How can a small helical binder cover greasy side chains while also satisfying the charges beside them? That is the problem on Nuclear transport factor 2B from Mesangiospermae, where leucines and phenylalanines share a site with glutamates, a histidine, a lysine and a tyrosine near the chain's end. All structures and binding outcomes here are computed, not measured.

Target sequence: MSQMDPDAVSKAFVEHYYSTFDTNRVGLAGLYQEASMLTFEGQKIQGVQSIVAKLTSLPFQQCKHHISTVDCQPSGPASGMLVFVSGNLQLAGEEHALKFSQMFHLMPTPQGSFYVFNDIFRLNYA

Starting minibinder, 66 residues: PRSVLELVKERFPEWSERRLRRIIDRYVFEEYGKRPEELTEAEIRRAAKDVGSLLRQMKALGAPPN

Co-folded model of the target and the binder:
Amino acid sequence: MSQMDPDAVSKAFVEHYYSTFDTNRVGLAGLYQEASMLTFEGQKIQGVQSIVAKLTSLPFQQCKHHISTVDCQPSGPASGMLVFVSGNLQLAGEEHALKFSQMFHLMPTPQGSFYVFNDIFRLNYA
Amino acid sequence: PRSVLELVKERFPEWSERRLRRIIDRYVFEEYGKRPEELTEAEIRRAAKDVGSLLRQMKALGAPPN
Repeated sequence: MSQMDPDAVSKAFVEHYYSTFDTNRVGLAGLYQEASMLTFEGQKIQGVQSIVAKLTSLPFQQCKHHISTVDCQPSGPASGMLVFVSGNLQLAGEEHALKFSQMFHLMPTPQGSFYVFNDIFRLNYA
Repeated sequence: PRSVLELVKERFPEWSERRLRRIIDRYVFEEYGKRPEELTEAEIRRAAKDVGSLLRQMKALGAPPN
């Protein structure tokens, strides 16, 4: 009888992900698992430790993601969701923000939450 | 007068010309509503500075230059 609203779930996930990214990137470890893969500007990275190491090694102290659009749809019969984000990434101390797109493939956990199974990040340059 | 592409290539020689043209064309259209060849001299200097800032940031985030 209960029904999850994918748009609401995806929006809540996106807000939590980027808030955590922008305030404490180490905290993102709770959203990935060993099978998770991140492709970051073409670099493929697998596993929680390697993914968090990549994100924390990025050469800036503070940033702010400004989200323009969020789209979501089911990814198949396994209750997964595809979430596509576009927006701007403002690095502290820079005058111009970077345009980006990011795709999350969310999969359910036994506890009824979601984790990031696949993650693709691209800076948009034309 | 020198073009945005010429100024940017001089400062960022490791970036492929094809990729620089795409970045410049998009930036100039979004910012000025023009093609790069339609910019005034003052606009060329500003656009080259701004594109340079974007390239520096993209490199810092691991974007390949080619």

Each round makes swaps in the baseline, the best binder so far. Swapped residues always belong to the binder, and the partners they touch belong to the target.

Problem 1. In binder helix 3, Q57 lies against target E94 and L98 and hydrogen-bonds to the H96 backbone, while M58 rests on L123 and Y125. What does Q57I/M58A do?

Solution. The pair is predicted to be very harmful, leaving no reliable binding pose. Isoleucine's side chain cannot hydrogen-bond and alanine covers little surface, so either loss could matter.

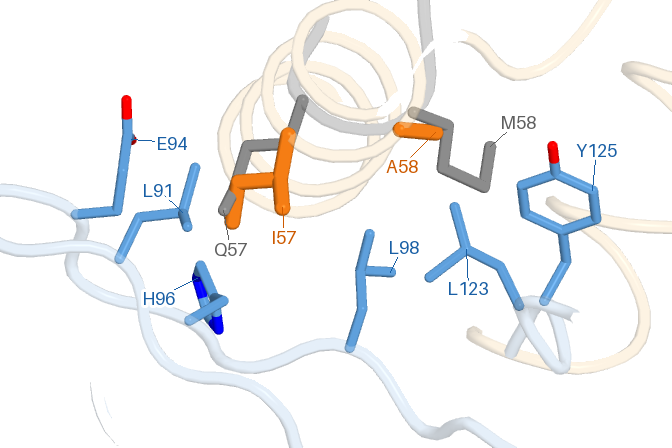
Q57I/M58A near target E94, H96, L98, L123 and Y125, with old side chains gray, new ones orange and target residues blue. These views use one predicted model apiece and draw its polar contacts as dashes; the description keeps to bonds found in a majority of the models.

Problem 2. Binder E30, in helix 2, forms a salt bridge with target K99, Q57 bonds to H96, and A60 grazes P59. How does E30Y/Q57L/A60Y fare?

Solution. Severe harm is predicted, and the binder's placement becomes uncertain. Giving up two polar links may cost more than the added hydrophobic surface repays.

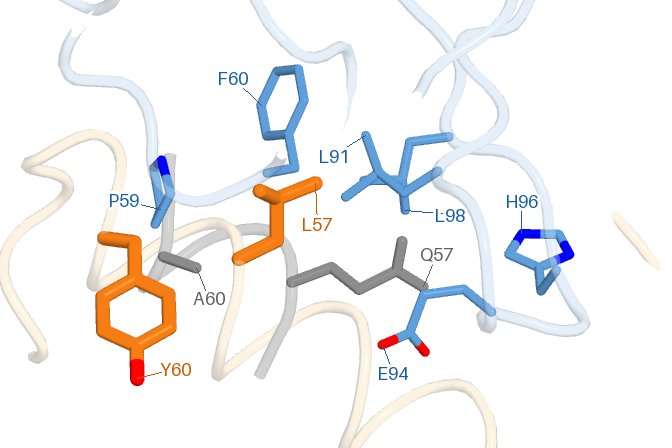
Q57L/A60Y beside target P59, F60, E94 and H96.

Problem 3. In helix 3, D50 touches and hydrogen-bonds to target H96 but sits near negatively charged E95. Q57 holds the H96 backbone. What follows from D50K/Q57L?

Solution. This is predicted to be very harmful, with no dependable complex. Lysine could relieve the repulsion, but both bonds to H96 are put at risk.

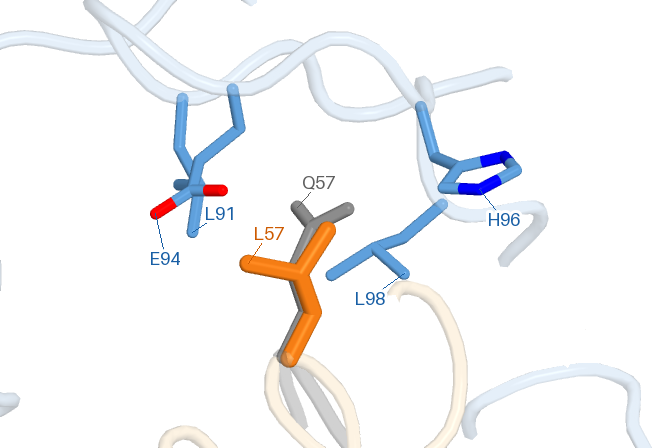
Q57L among target L91, E94, H96 and L98.

Problem 4. In helix 2, I23 meets target Y125 and Y27 brushes H96. In helix 3, L61 nestles against target L58, F60 and L123. What about I23F/Y27T/L61F?

Solution. The swaps are predicted to be harmless but bring no gain, so the baseline stays. F23 keeps Y125, T27 has no lasting partner, and F61 reaches further hydrophobic residues, including F40, L89 and F121. The broader contact does not explain the unchanged outcome.

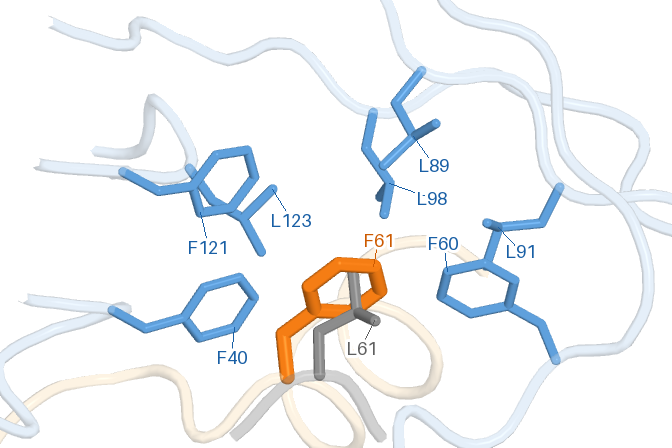
L61F with target F40, F60, L89, F121 and L123.

Problem 5. Q57 bonds to target H96. In the binder loop after helix 3, G62 skims E41 and A63 touches Y125. How does Q57W/G62K/A63F compare?

Solution. It is predicted to be highly harmful, and no trustworthy pose emerges. Three larger side chains may crowd the site, and glutamine's amide is gone.

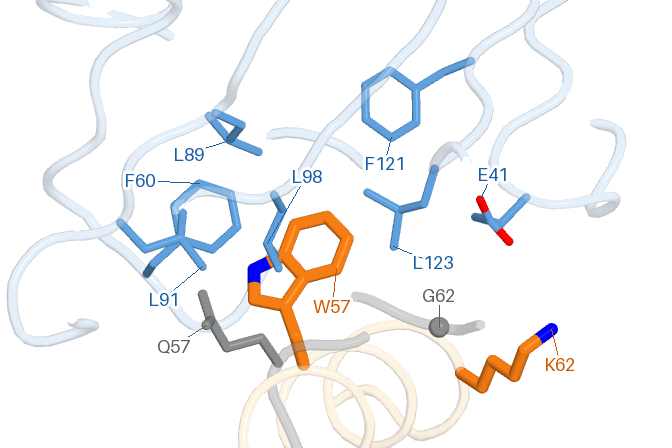
Q57W/G62K near target E41, F60, L91 and L98.

Problem 6. R22 in helix 2 leans on the target's last residue, A126, while L61 contacts L58, F60 and L123. What comes of R22K/L61F?

Solution. The prediction is that they are harmful. K22 still meets A126 and F61 spreads across the hydrophobic patch, so the contacts offer no clear cause.

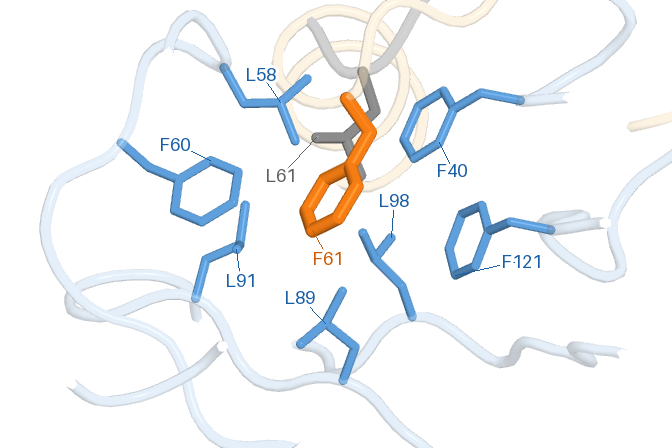
L61F amid target F40, L58, F60, L89 and F121.

Problem 7. With E30 paired to target K99 and L61 on the hydrophobic patch, what does E30A/L61F change?

Solution. These swaps are predicted to be very harmful, and the binder cannot be placed reliably. Both earlier L61F designs retain a pose, which casts suspicion on the missing salt bridge.

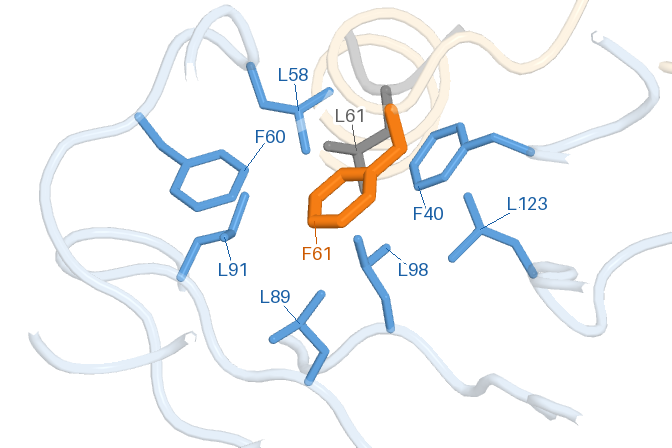
L61F alongside target F40, L58, F60 and L123.

Problem 8. R22 touches target A126, and E30 pairs with K99. What happens with R22K/E30D, which preserves both charges?

Solution. A harmful effect is predicted, although K22 and D30 keep the same partners. Side-chain reach or shape may matter, but the contacts do not settle it.

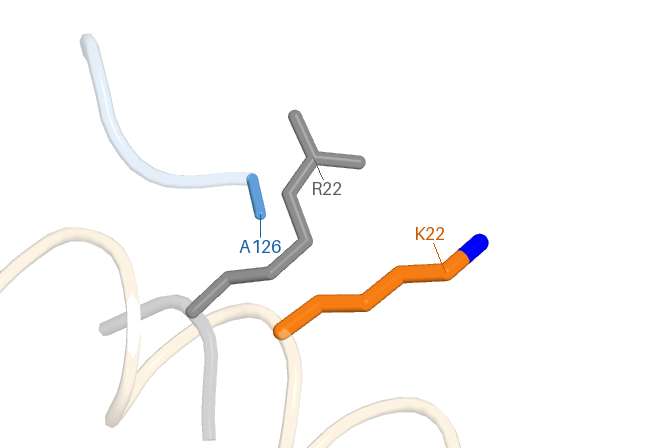
R22K next to target A126.

Problem 9. R22 rests on target A126, A60 grazes P59, and L61 occupies the hydrophobic patch. Where does R22L/A60Q/L61A lead?

Solution. The set is predicted to be harmful. L22 keeps A126, and Q60 touches L91 and bonds to the P59 backbone. However, A61 only skims the patch and binder D50 loses H96, which plausibly outweighs the gains.

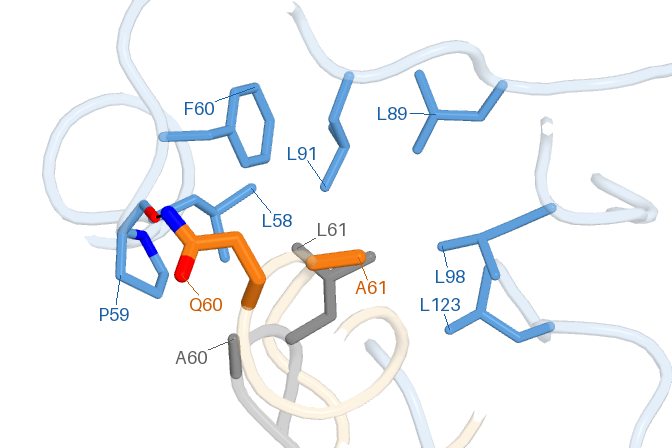
A60Q/L61A with target L58, P59, F60, L91 and L123.

Problem 10. Binder M58 spans target L123 and Y125, while G62 hardly reaches E41. What is the effect of M58F/G62H?

Solution. Together they are predicted to be harmful. H62 gains a hydrogen bond to E41, but F58 retains only L123, and binder I23 also loses Y125. Uncovering that tyrosine may be the cost.

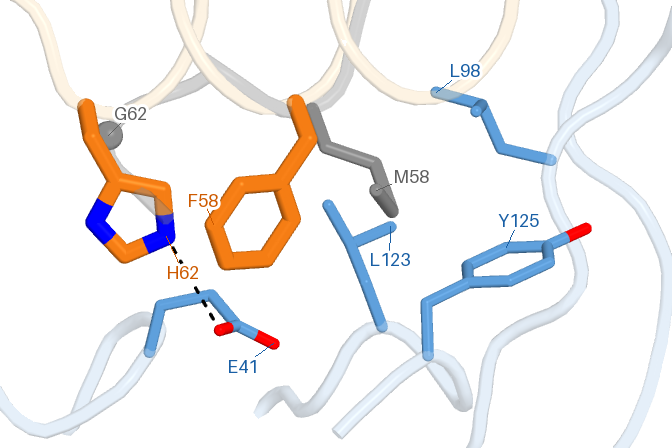
M58F/G62H near target E41, L98, L123 and Y125.

Problem 11. In helix 3, L54 lightly touches target H96, A97 and L98, while Q57 contacts E94, L98 and the H96 backbone. How does L54I/Q57L do?

Solution. It is predicted to be harmful. I54 reaches Y125, and L57 still lies against E94 and L98 but lacks the backbone hydrogen bond. Packing alone seems a poor substitute for glutamine's amide.

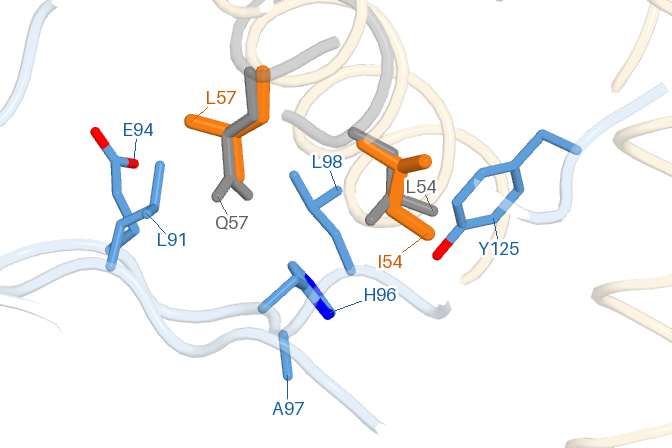
L54I/Q57L beside target E94, H96, L98 and Y125.

Problem 12. R26 in helix 2 touches target N124 and sits near K99, another positive charge. R22 meets A126, and L61 meets L58, F60 and L123. What does R22I/R26I/L61I bring?

Solution. The trio is predicted to be harmful. I22 keeps A126 and I26 finds Y125, while I61 trades target L58 and F60 for F40 and L98. Isoleucine's branching may fit poorly, though no swap is isolated.

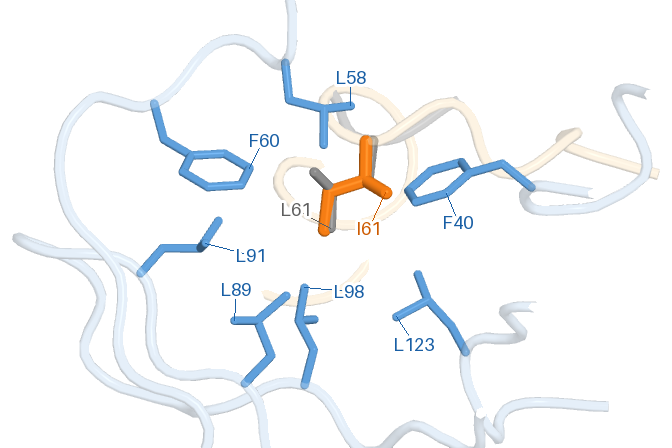
L61I among target F40, L58, F60, L98 and L123.

Problem 13. Target K99 has like-charged binder R26 nearby and a salt bridge to E30. What if both change, as R26Y/E30Y?

Solution. The change is predicted to be harmful. Y26 lies on Y125 and Y30 on K99. The repulsion disappears, but so does the salt bridge, which a neutral ring probably cannot replace.

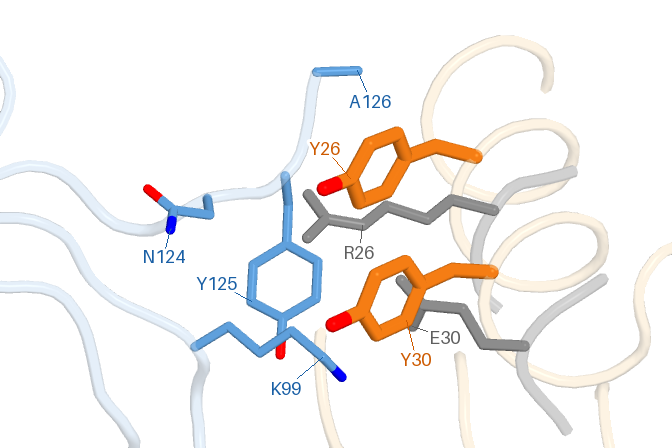
R26Y/E30Y with target K99, N124, Y125 and A126.

Problem 14. R26 touches target N124 close to K99, and L54 brushes H96, A97 and L98. How does R26E/L54I fare?

Solution. This pair is predicted to be helpful and becomes the baseline. E26 joins E30 in bridging to K99, I54 contacts Y125, and binder R19 settles against A126. Since L54I also appears in the losing design of round 11, turning repulsion into attraction is the likelier cause.

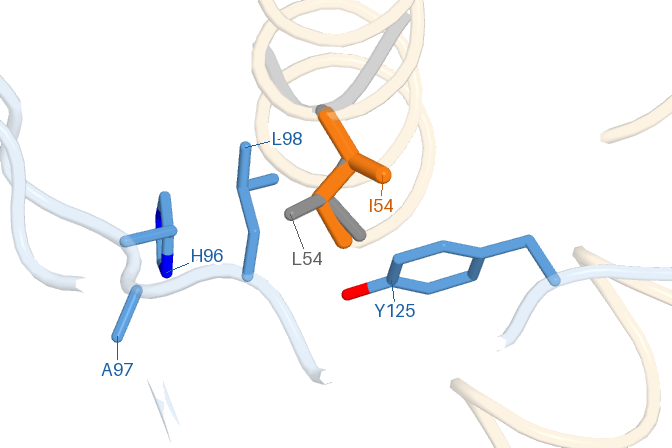
L54I near target H96, A97, L98 and Y125.

Problem 15. R19 in helix 2 touches target A126 and bonds to its backbone. In helix 3, R56 forms a salt bridge with E94 and L61 covers the hydrophobic patch. What results from R19V/R56E/L61N?

Solution. The combination is predicted to be very harmful, with no credible pose. Likely liabilities include an acid facing E94 and a polar amide among greasy side chains.

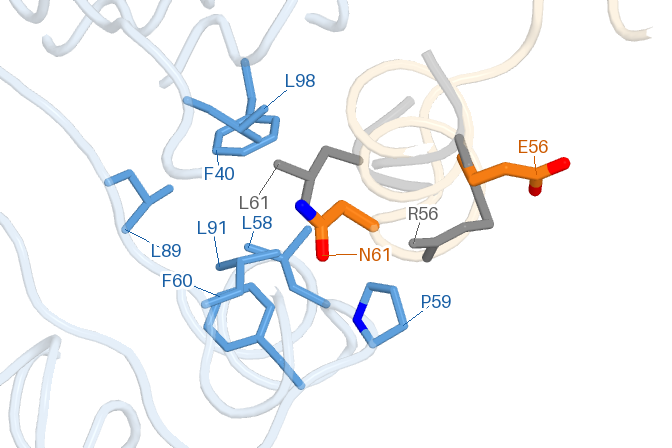
R56E/L61N, laid onto the baseline's pose, with target F40, L58, F60 and L98.

Problem 16. E26 now pairs with target K99, and I54 rests on Y125. What does E26W/I54F do?

Solution. Great harm is predicted. W26 touches K99 and A126, F54 shifts to L98, and binder Q57 bonds to E94 instead of the H96 backbone. The salt bridge from position 26 is lost, and the bulky rings may also displace their neighbors.

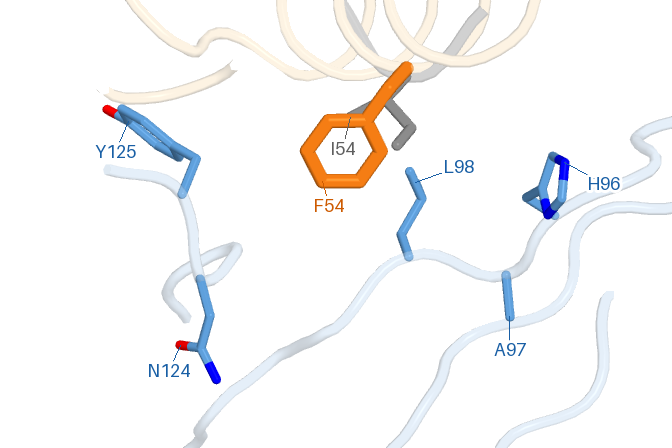
I54F beside target H96, A97, L98, N124 and Y125.

Problem 17. Binder loop residue W15 has no regular partner, R19 holds target A126, and Y27 grazes H96. What about W15F/R19L/Y27F?

Solution. The swaps are predicted to be helpful and are kept. L19 gives up a backbone hydrogen bond but covers both Y125 and A126, F27 sits against H96, and F15 still has no stable contact. Binder I54 moves from Y125 to H96, and binder K49 loses a salt bridge to E95. Closer nonpolar packing around the two target rings may explain the gain, though no single swap can claim it.

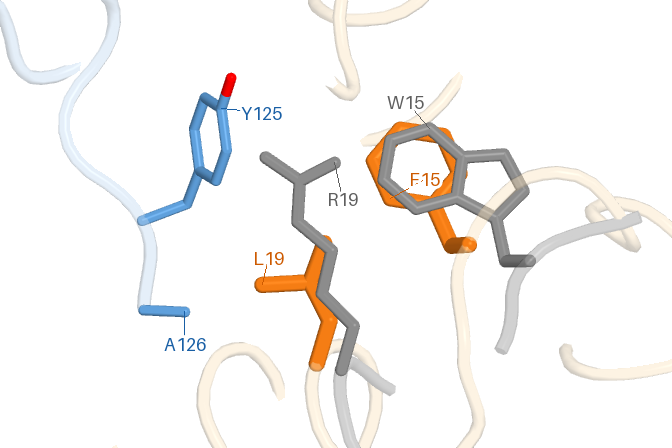
W15F/R19L with target Y125 and A126.

The best design overall carries W15F/R19L/R26E/Y27F/L54I, from rounds 14 and 17, and is predicted to be far better than the start.

Final sequence: PRSVLELVKERFPEFSERLLRRIIDEFVFEEYGKRPEELTEAEIRRAAKDVGSILRQMKALGAPPN

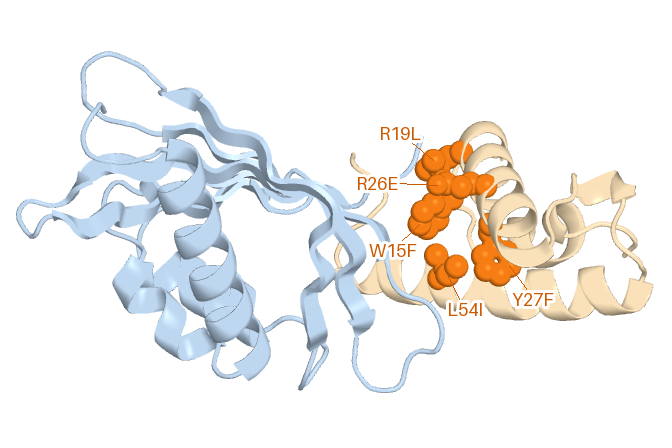
The final complex, with the target pale blue, the binder pale orange and side chains that differ from the start as orange spheres.

The predictions favor glutamates at binder positions 26 and 30, facing target K99. They also favor keeping the polar links to the target's loop: Q57 to the H96 backbone, D50 to H96 and R56 to E94. Around these go nonpolar side chains, with L19, I23 and M58 on target Y125, F27 and I54 on H96, and L61 on F60 and L123. Phenylalanine at 61 is tolerated in one combination but shows no advantage.

The predictions disfavor designs that replace binder Q57, E30 or R22, put a small or polar residue at 61, or load 26 and 54 with bulky rings. Because the swaps always come in groups, these preferences for individual positions remain inferences.